# Mutating a nanobody against Protein Smg homolog

The target is Protein Smg homolog from Nitrosococcus oceani.

Target sequence: MKENVLDVLMYLFQNYMDSEVESQPTKESLEVELTEAGFHHAEIGKAFDWLEGLALLQQSEPRRFPVTNSSIRIFTLHEKEKLDTECRGFLLFLEQVGVLDSMTRELIIDRVMALEAEDFDLEHLKWVILMVLSHQPGQEAAYAWMEDLVFDEVSDLLH

Starting nanobody, numbered sequentially rather than by an antibody scheme: EVQLVESGGGVVQPGGSLRLSCAASGFSPYIDIAAWYRQAAGIERELIASITYSGSTNYVDSVKGRFTISRDNSENTMYLQMNSLRAEDTGLYYCARLPILGGGKVYWGQGTLVTVSS

Here is the predicted structure of the unmutated complex.
């Protein structure tokens, strides 16, 4: 039985995030599909809440004046407990190569910290990044870069 | 094809009320964020209110306590109740739907004009 909120999100992303709106299932039929795939209703509900939270964050933040340096970010103790050295290094790398800006980085960290996930690792982080970028207008190139990374067997060695 | 049809705009005196409606068609029922945006002359379109499929709401400060967003999922319709209207509320009001599973695509209505004048 699948009981992880992130597993529900990955299922939804793999099966529905590029689909035409007219062909998407109803909420009720999707909940049945997820239950038949082995997910508990509590984890399904948390996954939908997480997605709603992502959408609301994109709508609710007015632009602030630009941050002039995004390469220095101090992680809290709680963030370090979930984002290990490899994860934090990957975020730094993506910022250095221009895939992420500082606002997108902070959104990604917020969405990572909103997950109830044990053993969060780099592969989970890549999925969260991909989901966040898929919801950001104007980020199509960054999304395409990450999509190739996540779905190709070419590994985390890309830089 | 997705269609959003707004209604309820018009001319109203300061302190008055209007109720806007937005009916959607071409969707199967599914989870989304529904929202109202406002555009005053010479200004970019601004989000003023939003409501989740489950009913959680958010408002910008300038309309809190005066405007109420609601939705009827069975009728695939959302509403904006506007009370205590002010001259600065004059503008085009757009409804919008953001499907959660639609990759960030926003669907827009045509806009309905609200004019607050004495």
């Amino acid at each position: 039985m699948k009981e992880n909120v992130l597993d529900v999100l990955m299922y939804l992303f793999q099966n529905y995030m590029d689909s035409e709106v007219e062909s998407q299932p109803t909420k009720e039929s999707l909940e049945v599909e997820l239950t038949e795939a082995g997910f508990h209703h509590a984890e399904i509900g948390k996954a939908f809440d997480w997605l709603e939270g992502l959408a609301l964050l994109q709508q609710s933040e007015p632009r602030r004046f630009p941050v002039t340096n995004s390469s220095i970010r101090i992680f809290t103790l709680h963030e370090k407990e979930k984002l290990d050295t490899e994860c934090r290094g990957f975020l730094l790398f993506l910022e250095q190569v221009g895939v992420l800006d500082s606002m997108t980085r902070e959104l990604i960290i917020d969405r990572v910290m909103a997950l109830e996930a044990e053993d969060f690792d780099l592969e989970h982080l890549k999925w969260v990044i991909l989901m966040v970028l898929s919801h950001q207008p104007g980020q199509e190139a960054a999304y395409a870069w990450m999509e190739d990374l996540v779905f190709d067997e070419v590994s985390d060695l890309l830089h | 094809e997705v269609q959003l049809v707004e209604s309820g705009g018009g001319v109203v005196q300061p302190g008055g009320s209007l109720r806007l409606s937005c009916a959607a068609s071409g969707f199967s029922p599914y989870i989304d964020i529904a929202a109202w945006y406002r555009q005053a002359a010479g200004i970019e379109r601004e989000l003023i209110a939003s409501i989740t499929y489950s009913g959680s709401t958010n408002y910008v400060d300038s309309v809190k306590g005066r405007f109420t967003i609601s939705r009827d999922n069975s009728e695939n319709t959302m509403y904006l109740q506007m009370n205590s209207l002010r001259a600065e509320d004059t503008g085009l009001y757009y409804c919008a739907r953001l499907p959660i599973l639609g990759g960030g695509k926003v669907y827009w209505g045509q806009g309905t004009l609200v004019t607050v004048s004495s």

Every structure and effect described here is a computed prediction, not a measurement.

## The three CDR loops

How does the nanobody mutation T52V affect the thermodynamic favourability of binding?

Prediction: It is essentially unaffected, and the parent stays. Valine matches threonine in size and keeps this CDR2 position against target E52 and L56, although the nanobody shifts and CDR1 rearranges its contacts.

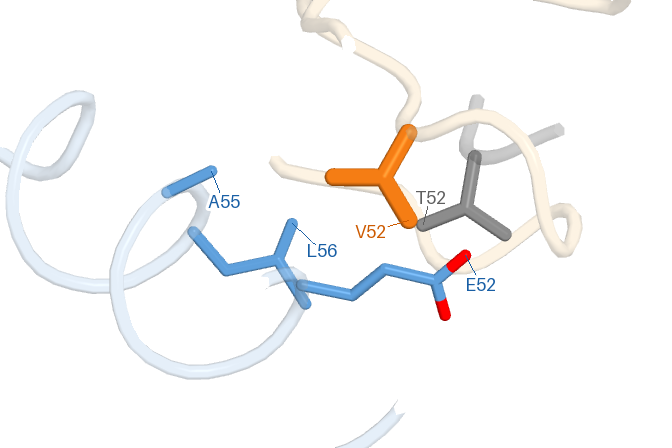
T52V with target E52, A55 and L56, showing the old side chain in gray, the new one in orange and target residues in blue. Each close-up shows one of several predicted models, with close polar atoms joined by dashes; some don't hold up in repeat predictions, and the text doesn't count them.

Will F27Y+Y107W let the binder engage the target more strongly?

Prediction: No, less strongly. In the parent, F27 of CDR1 and Y107 of CDR3 both rest on target V21. The larger rings may fit poorly there, but the mutant cannot be placed reliably, and neither mutation can be blamed alone.

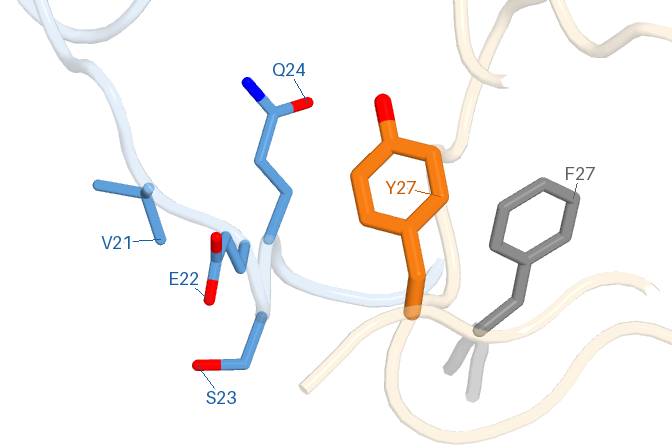
F27Y with target V21, E22, S23 and Q24.

Is it correct to say that I100K outperforms the parent in binding?

Prediction: Incorrect; it underperforms by a wide margin. The parent's I100, in CDR3, lies against target L51 and E52, and its backbone hydrogen-bonds to target H135. The mutant has no dependable pose. Plausibly, this partly nonpolar site accommodates a charge badly.

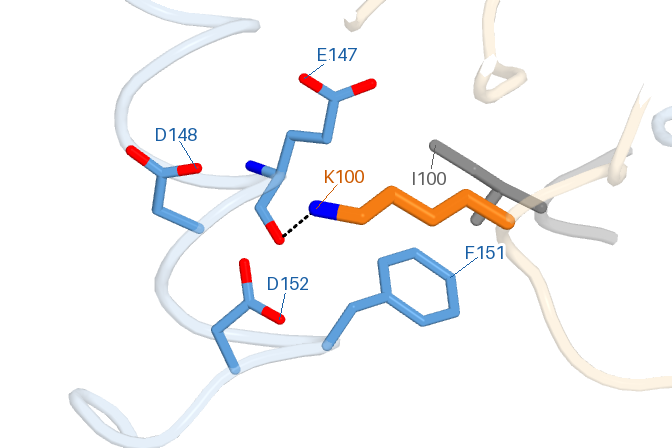
I100K, with the old binder laid onto the new pose and target E147, D148, F151 and D152 drawn.

Does G103R raise binding?

Prediction: It does, slightly, and the mutant becomes the parent. Glycine at this CDR3 position only grazes target M17 and S134. Arginine reaches target M17 and Y143 and forms a salt bridge with target D18, suggesting that both length and charge help. Elsewhere, binder Y30 meets target Q24, and binder S54 hydrogen-bonds to target E52.

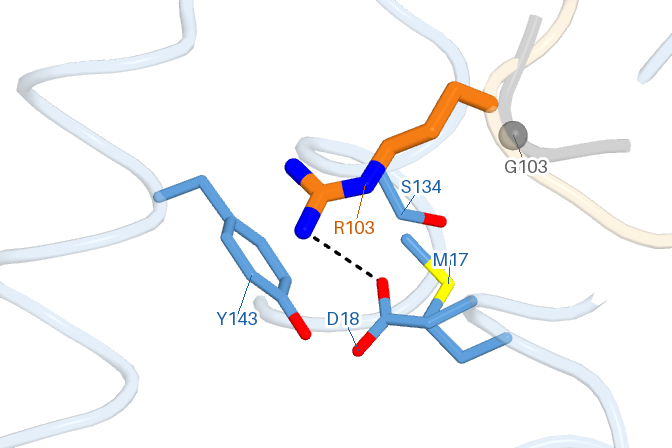
G103R with target M17, D18, S134 and Y143.

## CDR1 and its neighbours

What does S28Q do to the favourability of binding?

Prediction: It leaves it about the same, so serine stays. Binder S28 only brushes target T26, and the longer glutamine finds no lasting partner. Neighbouring CDR1 residues gain contacts while others are lost, including the hydrogen bond from binder S54.

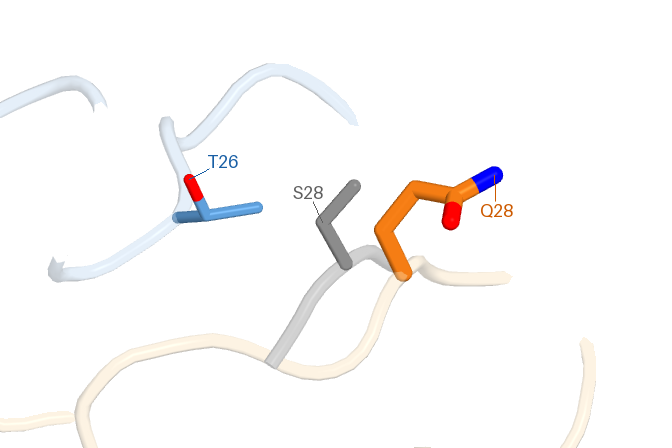
S28Q with target T26.

Will P29W make the nanobody hold the target more strongly?

Prediction: No, about as strongly, and proline is kept. Binder P29 skims target P25, T26 and K27, whereas tryptophan spreads over target V21, Q24, P25 and L30. Its neighbours also gain hydrogen bonds to the target backbone. The contacts do not explain why this brings no benefit.

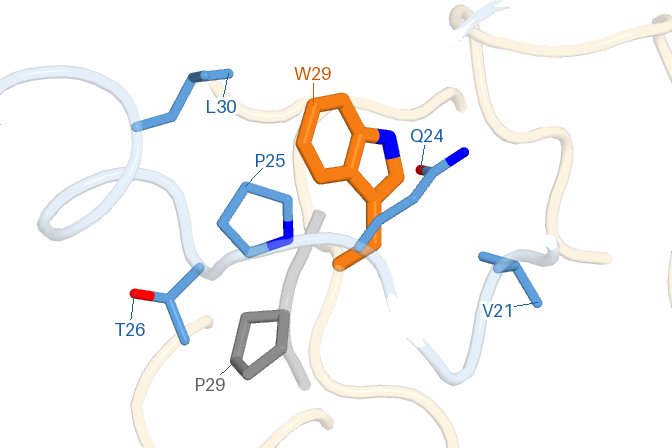
P29W with target V21, Q24, P25, T26 and L30.

Is it true that Y30K+Y53K+I100H binds better than the parent?

Prediction: No; it does far worse. In the parent, Y30 touches target V21 and Q24, Y53 of CDR2 leans on target K27, and I100 sits on target L51 and E52. The mutant's placement is too uncertain to read. Lysine near target K27 could be repelled, and histidine could spoil nonpolar packing, but these effects cannot be separated.

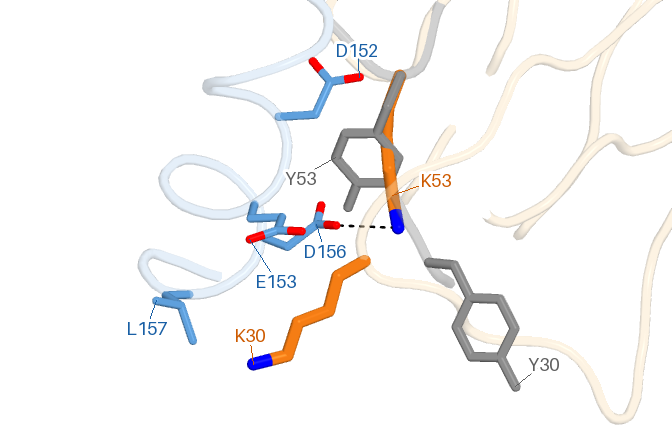
Y30K+Y53K, with the old binder laid onto the new pose and target D152, E153, D156 and L157 drawn.

Does Y30F+I31L increase binding?

Prediction: It does, and both mutations are carried forward. Without its hydroxyl, the ring at binder position 30 moves from target V21 and Q24 to target K27, L30 and F48. Binder residue 31 keeps target F48 and trades target K27 for L51. Together they appear to fit a hydrophobic patch better, though their separate shares are unknown.

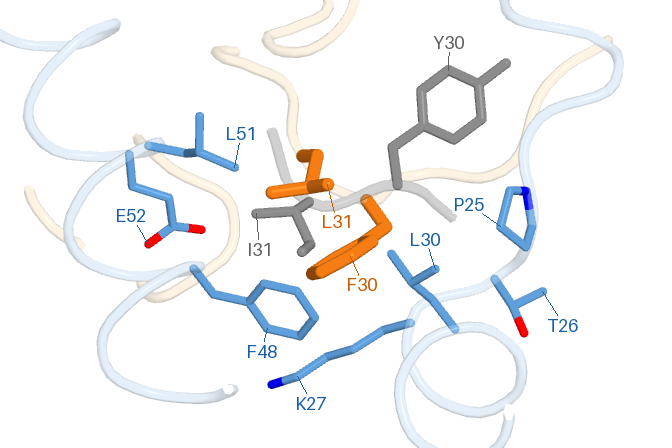
Y30F+I31L with target residues including K27, L30, F48 and L51.

## The CDR2 flank

How is the favourability of binding affected by N58Y?

Prediction: It goes up, and this mutant is the new parent. Asparagine hardly reaches target L56 and S60, while tyrosine lies against target Q59 and S60. Its broad ring probably covers helix surface that the short amide cannot. Binder R103 also gains a hydrogen bond to target Y143.

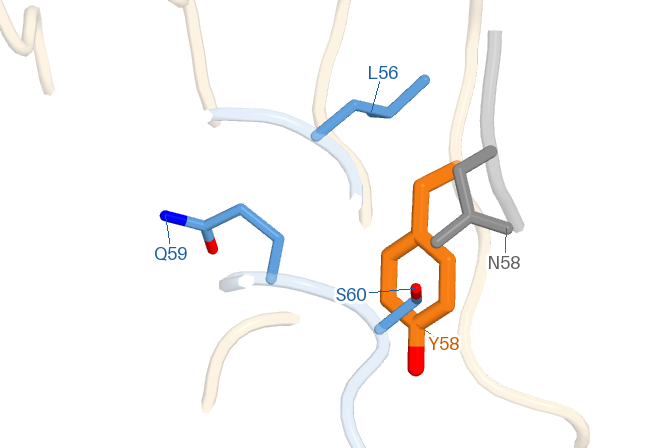
N58Y with target L56, Q59 and S60.

## CDR3 and the accompanying loops

Will S28T+R103G let the binder engage more strongly?

Prediction: No, about as strongly, so the parent is retained. Threonine touches target T26 just as serine does. Glycine gives up arginine's salt bridges to target D18 and E147 and its contacts with target Y143, making a backbone hydrogen bond with target M17 instead. New contacts with target Q59 and E52 may offset the loss.

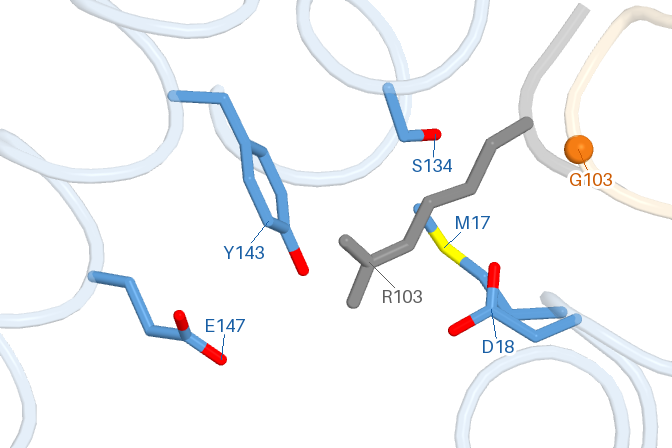
R103G with target M17, D18, S134, Y143 and E147.

Is it correct that S28N+F30E+G102Y outperforms the parent in binding?

Prediction: Incorrect; it falls far short. Binder residue 28 loosens from target T26, and glutamate at 30 loses target L30 and F48, scarcely reaching target K27. Tyrosine at 102 adds contacts with target V21, S23 and Q24, where glycine had little contact at all, but the whole pose shifts. A charge facing the hydrophobic patch is one likely cause, and crowding by tyrosine is another possibility.

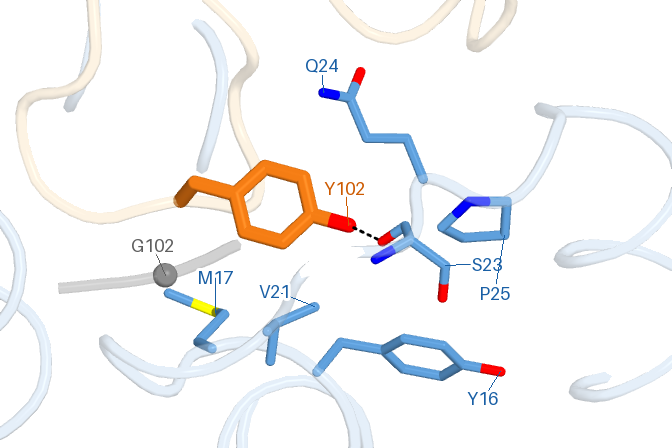
G102Y with target residues including V21, S23 and Q24.

Does I100K raise binding in the present parent?

Prediction: It doesn't; it lowers it. Lysine keeps target A55 and hydrogen-bonds to target Q58, but loses isoleucine's packing on target L51 and E52 and the backbone bond to target H135. The nanobody shifts too. Losses in two different parents suggest that this site prefers a nonpolar side chain.

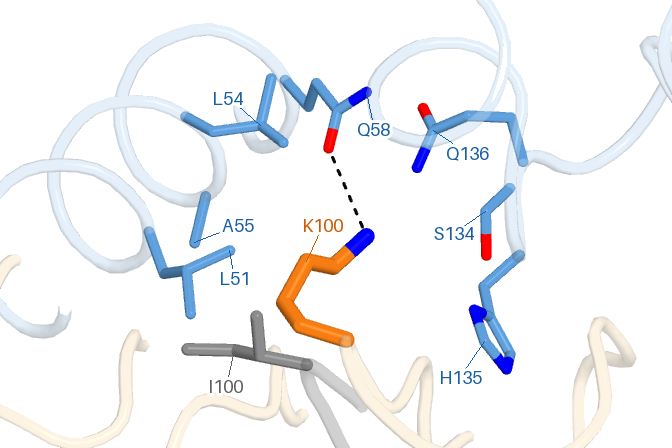
I100K with target residues including L51, A55, Q58 and H135.

How does F27L+T52I+R103M change the favourability of binding?

Prediction: It goes down, and none of these is kept. Leucine largely loses phenylalanine's contact with target V21. Isoleucine adds target A55 and Q59 but cannot make threonine's hydrogen bond to target E52. Methionine touches target M17, S134 and Y143, yet has no charge for salt bridges. Any of these losses could contribute.

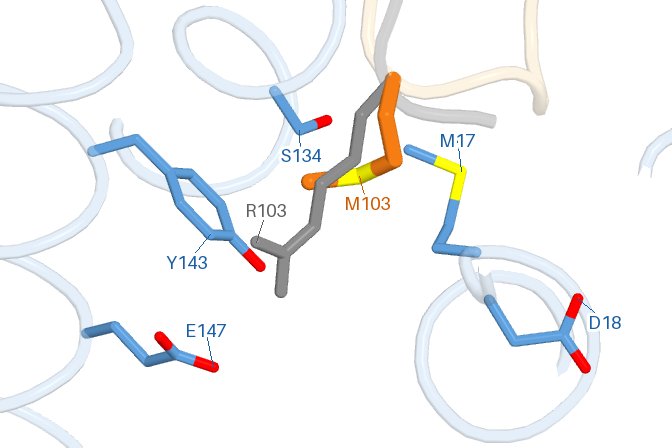
R103M with target M17, D18, S134, Y143 and E147.

Will R103G alone let the nanobody engage more strongly?

Prediction: No, less strongly, so arginine stays. A backbone hydrogen bond to target M17 again replaces the interactions with target D18, E147 and Y143, apparently a poor exchange. Since S28T+R103G is level with this same parent, S28T seems to compensate, although its unchanged contact with target T26 does not show how.

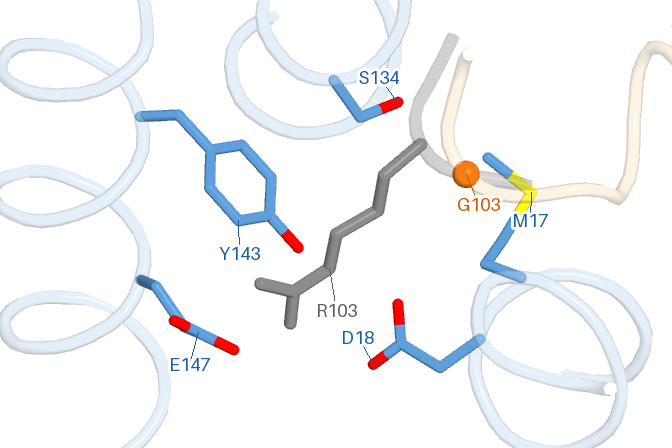
R103G with target M17, D18, S134, Y143 and E147.

## Along the target helix from E52 to Q59

Is it correct to say that I33L binds better than the parent?

Prediction: Correct; it outperforms the parent and replaces it. Isoleucine at this CDR1 position touches only target A55, while leucine also reaches target L56 and Q59. Branching farther from the backbone may suit the helix surface. Hydrogen bonds also form from binder Y37 to target Q59 and from the backbone of binder Y53 to target E52.

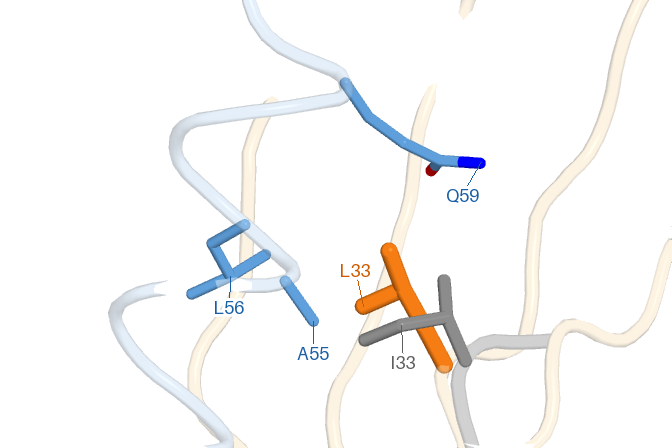
I33L with target A55, L56 and Q59.

Does T52V+L98T+V106E raise binding?

Prediction: It does, slightly, and all three are kept. Valine stays against target E52 and L56 without threonine's hydrogen bond. In CDR3, binder residue 98 loses a faint contact with target Q59, and residue 106 has no stable partner before or after. Binder R103 gains a backbone bond with target M17, while binder Y37 loses its bond to target Q59. These exchanges do not clearly explain the small gain.

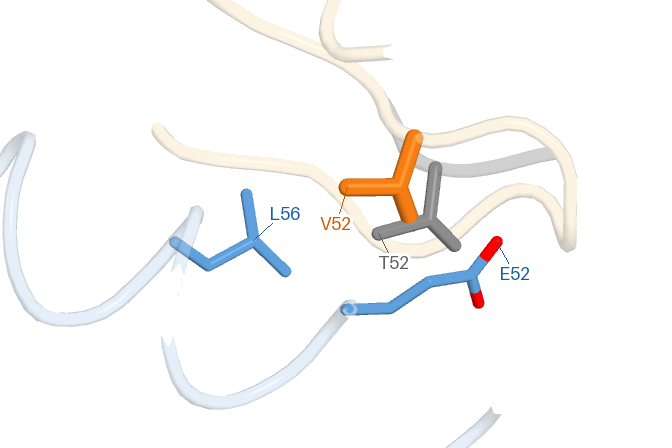
T52V with target E52 and L56.

## The whole interface

The best design carries Y30F+I31L+I33L+T52V+N58Y+L98T+G103R+V106E. It is predicted to bind far better than the starting nanobody, with a confidently modelled interface.

Final sequence: EVQLVESGGGVVQPGGSLRLSCAASGFSPFLDLAAWYRQAAGIERELIASIVYSGSTYYVDSVKGRFTISRDNSENTMYLQMNSLRAEDTGLYYCARTPILGRGKEYWGQGTLVTVSS

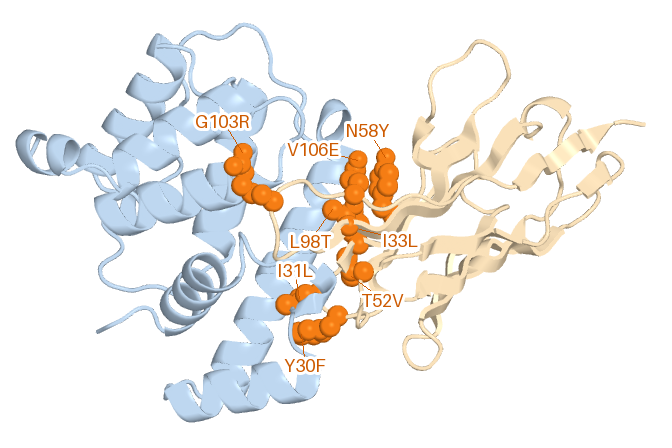
The final complex, with the target pale blue, the binder pale orange and side chains that differ from the start as orange spheres.

The predictions favour a nonpolar centre. Phenylalanine at binder position 30 and leucine at 31 cover target F48, isoleucine at 100 meets target L51 and A55, and the unmutated L101 rests on target L12 and Y16. Along the target helix from E52 to S60, they favour leucine at 33 and tyrosine at 58, with either threonine or valine at 52. Arginine is preferred at 103, near target M17, D18 and Y143, although its salt bridges do not persist in the final model.

The clearest thing to avoid is lysine at binder position 100. Charges at 30 and replacements for F27 and Y107, which flank target V21, also look unfavourable, but that evidence comes only from combined mutations. Extra bulk from glutamine at 28 or tryptophan at 29 brings no predicted gain.